The starting design was a two-helix minibinder of 64 residues, modelled against a NusB/RsmB/TIM44 domain-containing protein from Bacteroidota. Its first helix lay across a largely helical face of the target. All structures and outcomes here were computed, so any effect on binding, however plausible, is only a prediction.

Target: MKTASVSEIKRELGERSPQELKETILRLARFKKENKELLTYALFESVDENAYVESVKQEMNSMFEEINTASYYYIKKSVRKILRHTKTRIRYSLDKQTEVELLLWFCIKLANFKPSIRNSLALENILLKQLQGIRKTMPKLHEDLRYDYEKILKNIKY

Starting design: MDERIRELIRILRQLIRRIRRSLGIAEVYLESGNYEAAEDYLEDARETIERLGRVFRELRRAVQ

In silico complex, binder last:
Amino acid sequence: MKTASVSEIKRELGERSPQELKETILRLARFKKENKELLTYALFESVDENAYVESVKQEMNSMFEEINTASYYYIKKSVRKILRHTKTRIRYSLDKQTEVELLLWFCIKLANFKPSIRNSLALENILLKQLQGIRKTMPKLHEDLRYDYEKILKNIKY
Amino acid sequence: MDERIRELIRILRQLIRRIRRSLGIAEVYLESGNYEAAEDYLEDARETIERLGRVFRELRRAVQ
Repeated sequence: MKTASVSEIKRELGERSPQELKETILRLARFKKENKELLTYALFESVDENAYVESVKQEMNSMFEEINTASYYYIKKSVRKILRHTKTRIRYSLDKQTEVELLLWFCIKLANFKPSIRNSLALENILLKQLQGIRKTMPKLHEDLRYDYEKILKNIKY
Repeated sequence: MDERIRELIRILRQLIRRIRRSLGIAEVYLESGNYEAAEDYLEDARETIERLGRVFRELRRAVQ
């Protein structure tokens, strides 16, 4: 099935009453969890981006604390889950500083995780890929921020 | 309303964000045993708090 273009959807939304728009948005919220989460960000969290960033960091902290460290197999699976969770939260925000800060927080937690990721090529590769991604986003930031985040990046050791 | 006041508030928010970031990183390094790195970020937080205080006093004067 072919979907309507964004322009066609925009036109149709302009023809709807406020009540019809509300009902459509509520249907999207009920359709899948990620739609509901995006609406939650857009309606409630976006007014205080700093609070949003802190809440996502606390979610990451809890998830890292809950990792089963019995083997690198379990650690790897949990770390990948944390990364997906973090990237979804990044995607809800359009703020590039939020992207850099949350990915940096992920990298700091992973690099300092015990037992050391040095004993797992998969975990080392996850870290290196995210560090590379942060460096690709850095040019989109104001230069004062780039300087501060670059210092943090250079200090990350494992 | 006042452009000066808006700018001071913007600066204060950026300083608060930096303080939170430095304290969070310091805590991670404390937990990992890298006390030298933890100290560097605690010092950055301390210096940033001093600057926050100065900018806040400017805001207080501007709103009188």

Along that first helix, binder R13, R17, R18 and R21 formed salt bridges with the target's D48, E101 and D148. Farther along, binder I25 and V28 met a hydrophobic patch made of target W105, I108 and I152, while binder Y29 and S32 reached target N112 and N155. The second helix contributed Y41.

The first step was V28W+Y29L+S32L. Binder V28 had rested on target W105, I108 and N112, Y29 had hydrogen-bonded to the target's N155 backbone, and S32 to N112. The variant ranked far worse than the start and had no reliable docked position. The leucine side chains could not replace those hydrogen bonds, and tryptophan may have been too bulky.

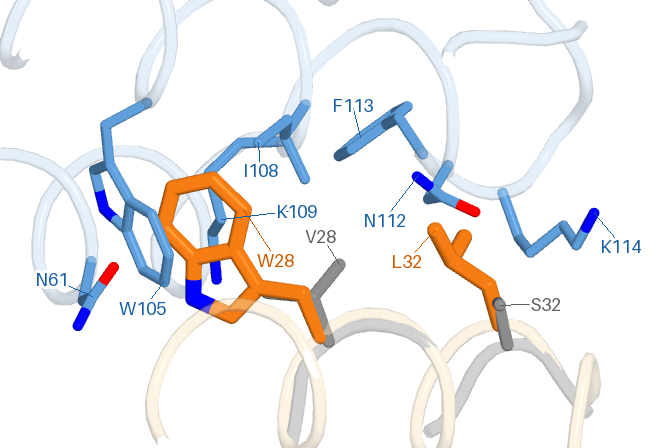
V28W and S32L overlaid on the earlier pose near target W105, I108 and N112, with old side chains gray, new ones orange and target residues blue. Each close-up shows one of several predicted models, with close polar atoms joined by dashes; the text counts only contacts that most of the models share.

R20Q+I25P changed an arginine lying against target E54 and an isoleucine packed between target I108 and I152. It underperformed badly in silico, and its placement was uncertain. Proline is the likelier cause, since it lacks the backbone NH a helix needs and would sit in the middle of the binding surface.

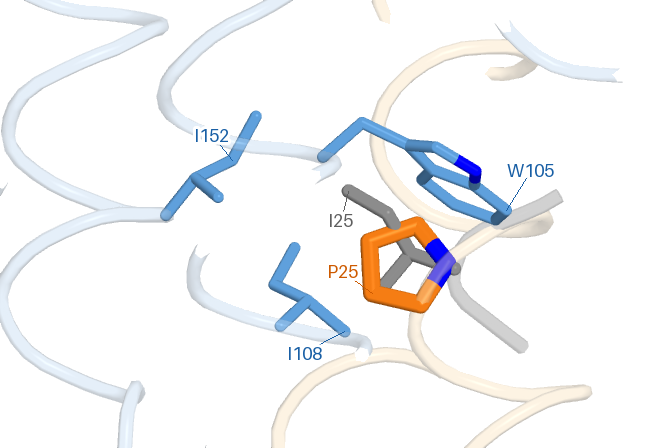
I25P with target W105, I108 and I152.

Next came R21K+I25D. Binder R21 had bridged to target E101 and D148, hydrogen-bonded to Y149 and touched I152, beside the nonpolar contacts of binder I25. The pair ranked far worse, and no convincing complex emerged. Lysine preserved the charge, so suspicion falls more on the aspartate, which would be costly to bury against two target isoleucines.

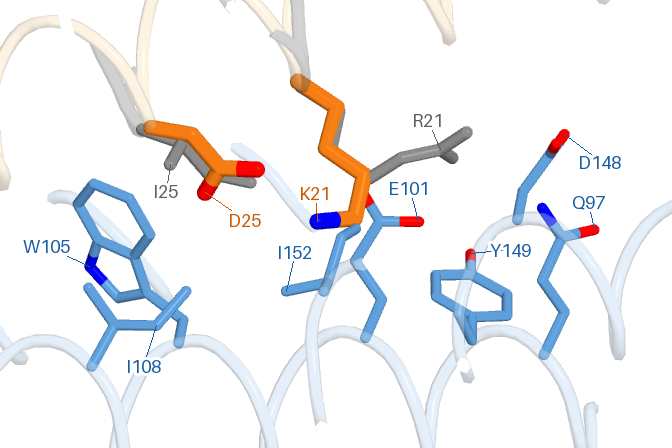
R21K and I25D superimposed on the earlier pose, with target E101, I108, D148 and I152.

In R17Y+G24A+V28F, the binder gave up an arginine that hydrogen-bonded to target N50 and Q97 and paired with E101, a glycine that grazed target W105, and the valine on the hydrophobic patch. The ranking fell steeply, with no dependable pose. Losing the polar network and adding bulk near W105 could each have contributed.

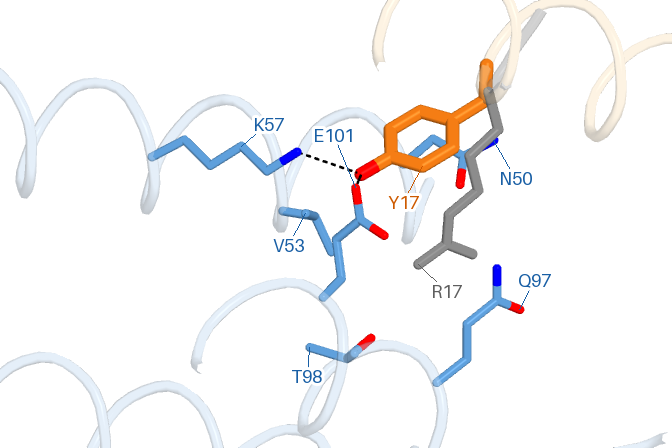
R17Y among target N50, Q97, T98 and E101.

E39R+Q64R added positive charge on the binder's second helix and at its C-terminus, where neither residue had a lasting target contact. It ranked about level with the working design, still the starting sequence, and was not kept. Both arginines also stayed clear of the interface.

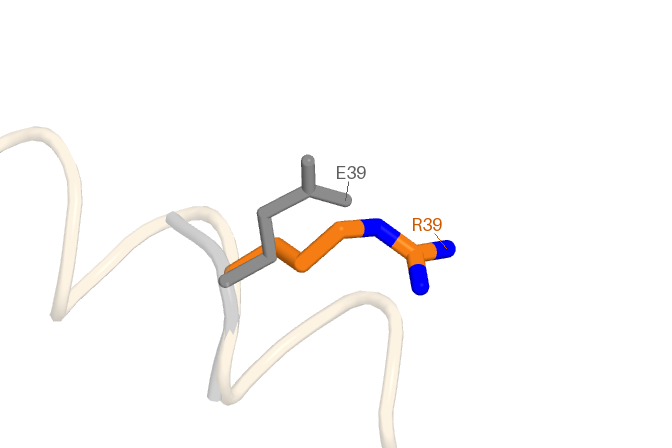
E39R, with no target residue near enough to draw.

V28Y+Y29I+Y41F altered the valine on the patch and both binder tyrosines that hydrogen-bonded to target N155. This variant ranked worse. In a shifted pose, binder Y28 packed on target W105, I108 and K109 and bonded to the K109 backbone, but I29 only brushed target N112, and F41 touched target I152 and N155 without a hydrogen bond. Binder D44 gained a salt bridge to target K151, while binder R18 came close to that like charge. Binder R17 lost its bridge to target E101, and R21 its bond to target Y149. The new contacts apparently failed to repay the polar ones lost.

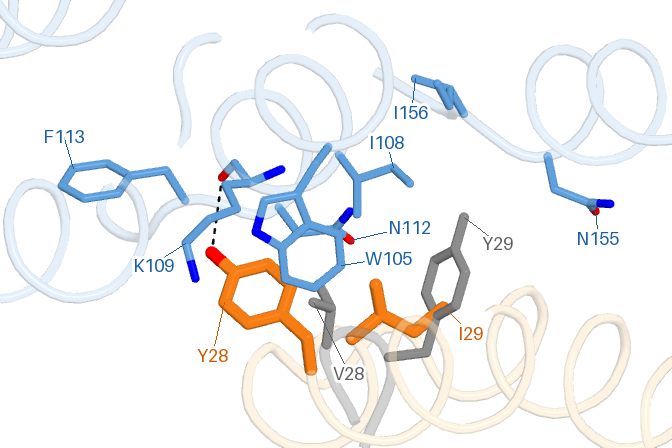
V28Y and Y29I beside target W105, K109, N112 and N155.

Q14L+V28Y paired the same tyrosine, in place of the valine on target W105 and I108, with a mutation at a glutamine that had skimmed target Q97 and L145. It underperformed by a wide margin in silico and could not be placed with confidence. A ring at position 28 may be hard to accommodate, although the previous step had found a pose with one, and the contacts do not explain the difference.

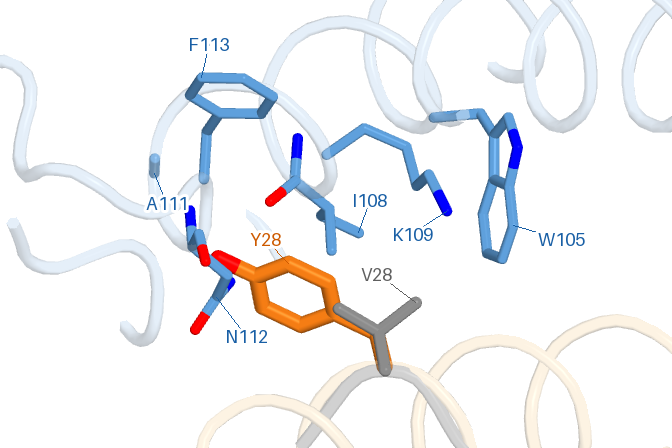
V28Y laid onto the earlier pose, near target W105, I108, K109 and N112.

The following step, R17E+I25K+S32N, replaced the binder's partners for target E101, for I108 and I152, and for N112. It ranked far below the working design, leaving the binding mode unresolved. Glutamate would probably repel target E101, and lysine would bring a charge onto the hydrophobic patch.

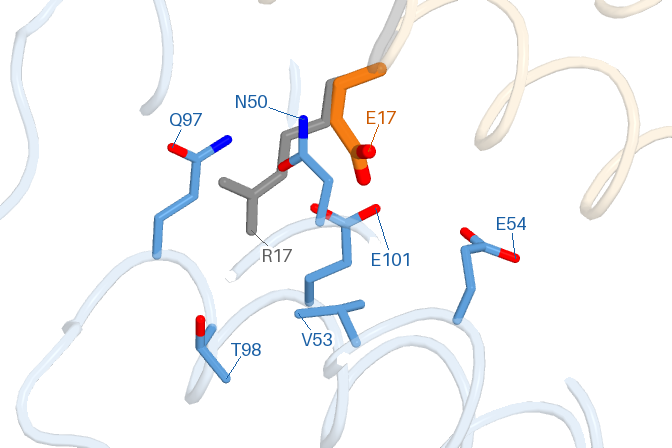
R17E overlaid on the earlier pose, with target N50, Q97 and E101.

R17L+R21F+S32H removed both binder arginines paired with target E101, along with the serine bonded to target N112. The result was a much worse ranking and no trustworthy pose. Leaving E101 without either positive partner is one plausible reason, though the two new rings may also have fitted poorly.

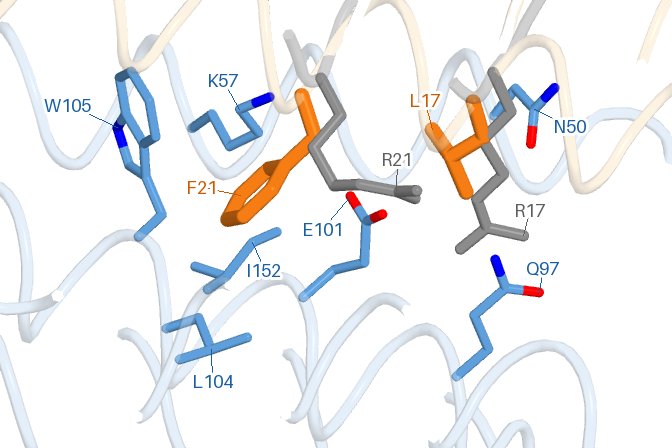
R21F and R17L near target Q97, E101, W105 and I152.

G24M+Y29Q put a long side chain where binder glycine had just reached target W105, and exchanged the tyrosine spanning target N112 and N155. In silico it underperformed heavily, without settling into a clear position. The helix may need to pass close to W105, and glutamine may not reproduce the tyrosine's reach or flat surface.

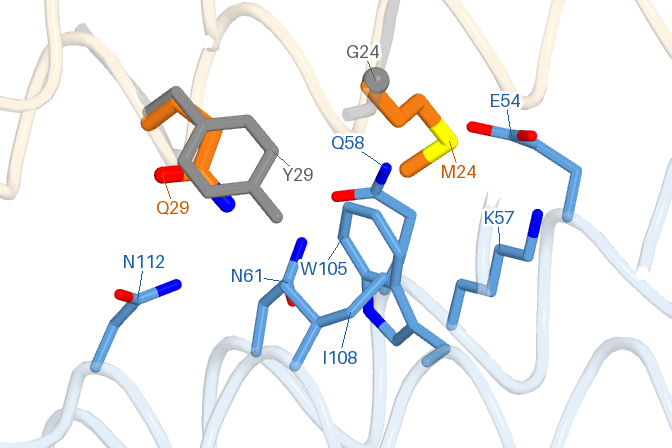
G24M and Y29Q with target K57, W105, I108 and N112.

R13M+R18Q+S32D took away the binder's salt bridges to target D48 and D148 and changed the serine at target N112. This too ranked far worse, with docking left uncertain. Removing two positive charges and adding a negative one probably weakened the electrostatic match to the acidic part of the site.

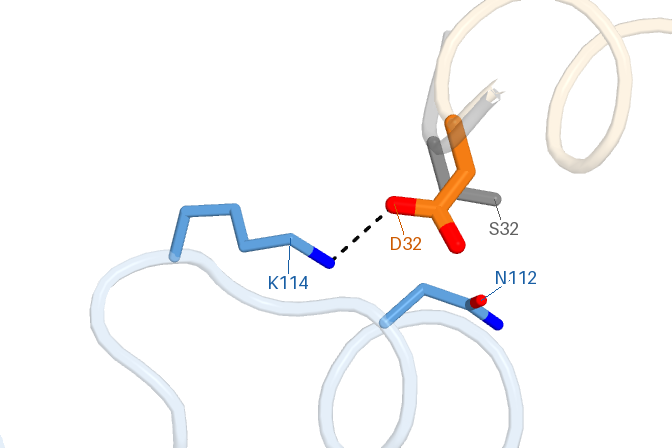
S32D beside target N112 and K114.

I11E+E39R involved one position on each binder helix, neither in regular contact with the target. The ranking was essentially unchanged, and the mutations were dropped. As with the earlier E39R variant, the new charges found no target partner.

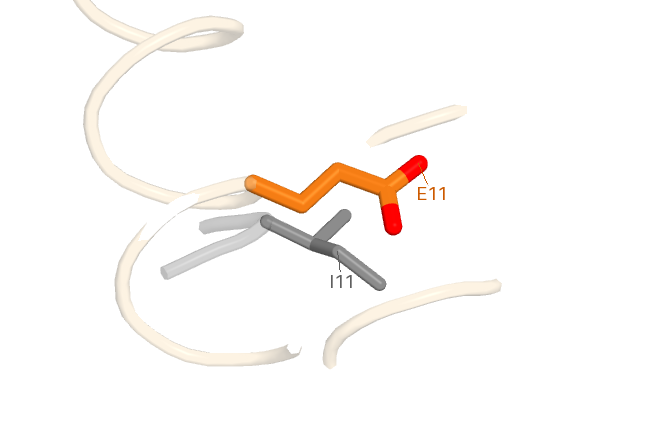
I11E, with no target residue within drawing range.

R21D+G24W+S32N changed the arginine bridging target E101 and D148, the glycine by target W105 and the serine on target N112. It ranked much worse and gave no credible pose. Aspartate would face acidic neighbours, and tryptophan would demand room that glycine had not, so either could have disrupted the fit.

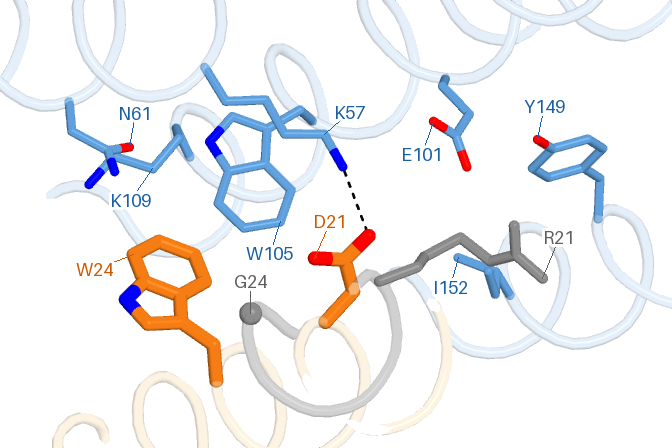
R21D and G24W near target K57, E101, W105 and Y149.

V28A+Y29N shortened two binder side chains that had together covered target W105, I108 and N112 and reached N155. The variant underperformed severely in silico, and its position on the target was undetermined. Lost packing is the likely explanation. With the earlier aromatic substitutions, this suggests that position 28 suits a medium-sized side chain, though it was never mutated alone.

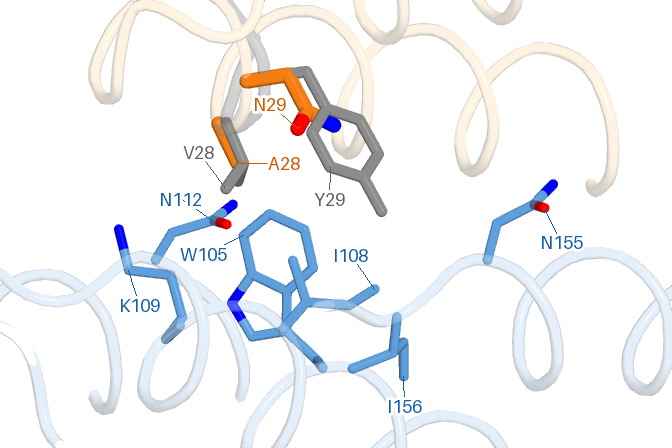
V28A and Y29N with target W105, I108, N112 and N155.

L12V+A37L trimmed a leucine on the binder's first helix and enlarged an alanine on its second, neither of which had steadily touched the target. It outperformed the starting sequence in silico and became the working design. Binder L37 now packed against target N155, while V12 remained off the interface. Extending the contact surface while leaving its centre intact is the likely benefit, but an effect of V12 on the binder's fold cannot be excluded.

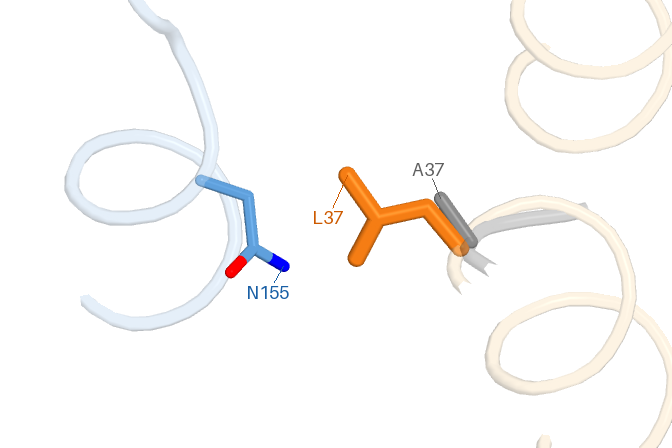
A37L next to target N155.

R18Y+R21L+Y29F was built on that design. Binder R18 had paired with target D148, R21 with target E101 and Y149, and Y29 with the target's N155 backbone. The variant ranked worse and was set aside. In a shifted pose, binder Y18 packed on target D148, Y149 and I152 and bonded to the D148 backbone, L21 lay against target E101, W105, Y149 and I152, and F29 retained only target N112. Binder R17 traded its bond to target N50 for links to D95 and T98, and Q14 packed on target L145. However, binder L37 came away from target N155, and S32 lost its packing on target N112. The added packing seems not to have offset the lost arginine salt bridges and the looser hold on those asparagines.

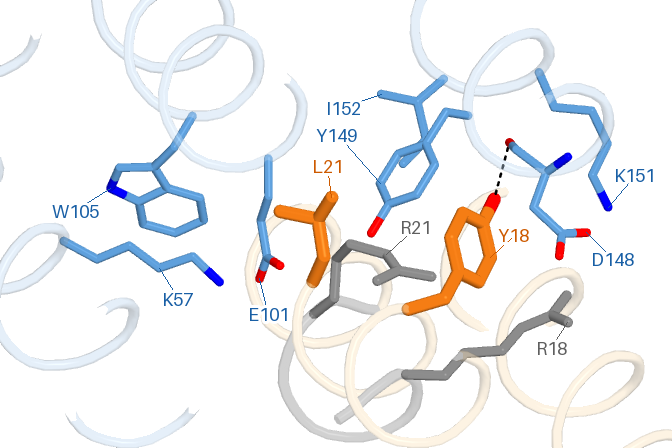
R21L and R18Y among target E101, W105, D148, Y149 and I152.

R10Y+R20N replaced a binder arginine with no stable target contact and another that leaned on target E54. The pair ranked better and was carried forward. Binder N20 still touched E54, and Y10 made no steady contact. Nearby, binder Q14 gained a hydrogen bond to target Q97, while R17 exchanged its bond to target N50 for one to T98 and packed on E101. Thinning a dense cluster of arginines may have let these neighbours settle, but the contacts do not show which mutation mattered.

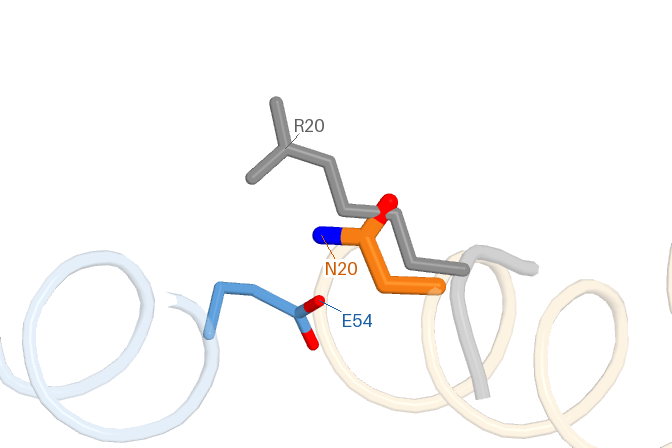
R20N beside target E54.

M1P+I9L+R21M combined two mutations away from the interface with one at the binder arginine that still bridged to target E101, bonded to Y149 and packed on I152. It outperformed the working design in silico and replaced it. Binder M21 packed on target E101, W105 and I152, giving up the salt bridge and the Y149 contact, while P1 and L9 stayed off the target. A flexible nonpolar chain plausibly suits this edge of the hydrophobic patch, with binder R17 still available to pair with E101. Leucine had also reached W105, but in a worse-ranked variant that changed R18 and Y29 as well. Methionine's own contribution was not isolated.

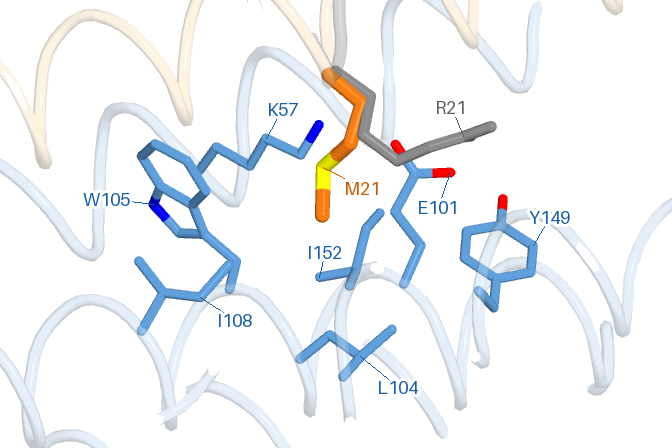
R21M with target E101, W105, Y149 and I152.

That design was the best overall, carrying M1P+I9L+R10Y+L12V+R20N+R21M+A37L. It ranked far better than the start, and its interface was predicted with confidence.

Final design: PDERIRELLYIVRQLIRRINMSLGIAEVYLESGNYELAEDYLEDARETIERLGRVFRELRRAVQ

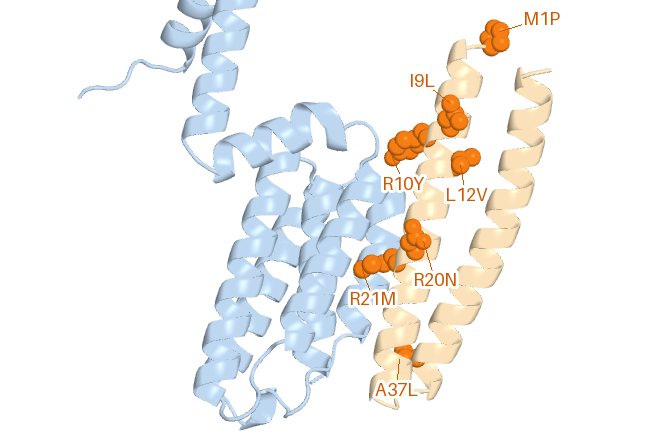
The final complex, with the target pale blue, the binder pale orange and side chains that differ from the start as orange spheres.

For this target, the predictions favor a helix with a nonpolar centre and polar contacts on either side. Binder M21, I25 and V28 cover target W105, I108 and I152 with medium-sized hydrophobic side chains, and G24 leaves room beside W105. On the acidic side, the models favor arginines at binder positions 17 and 18 for target E101 and D148, with Q14 bonding to target Q97. Positions 20 and 21 did not need a positive charge. On the other side, they favor a small hydrogen-bonding residue, binder S32, at target N112, and tyrosines at 29 and 41 whose hydroxyls can reach target N155. Binder L37 adds packing on N155, and D40 pairs with target K151.

The same predictions argue against charge or proline at binder position 25, acidic residues at 17 or 21, added bulk at 24, an aromatic ring or alanine at 28, and replacing Y29 or S32. Every mutation was made alongside others, so these are inferences from combinations rather than tested rules for single positions.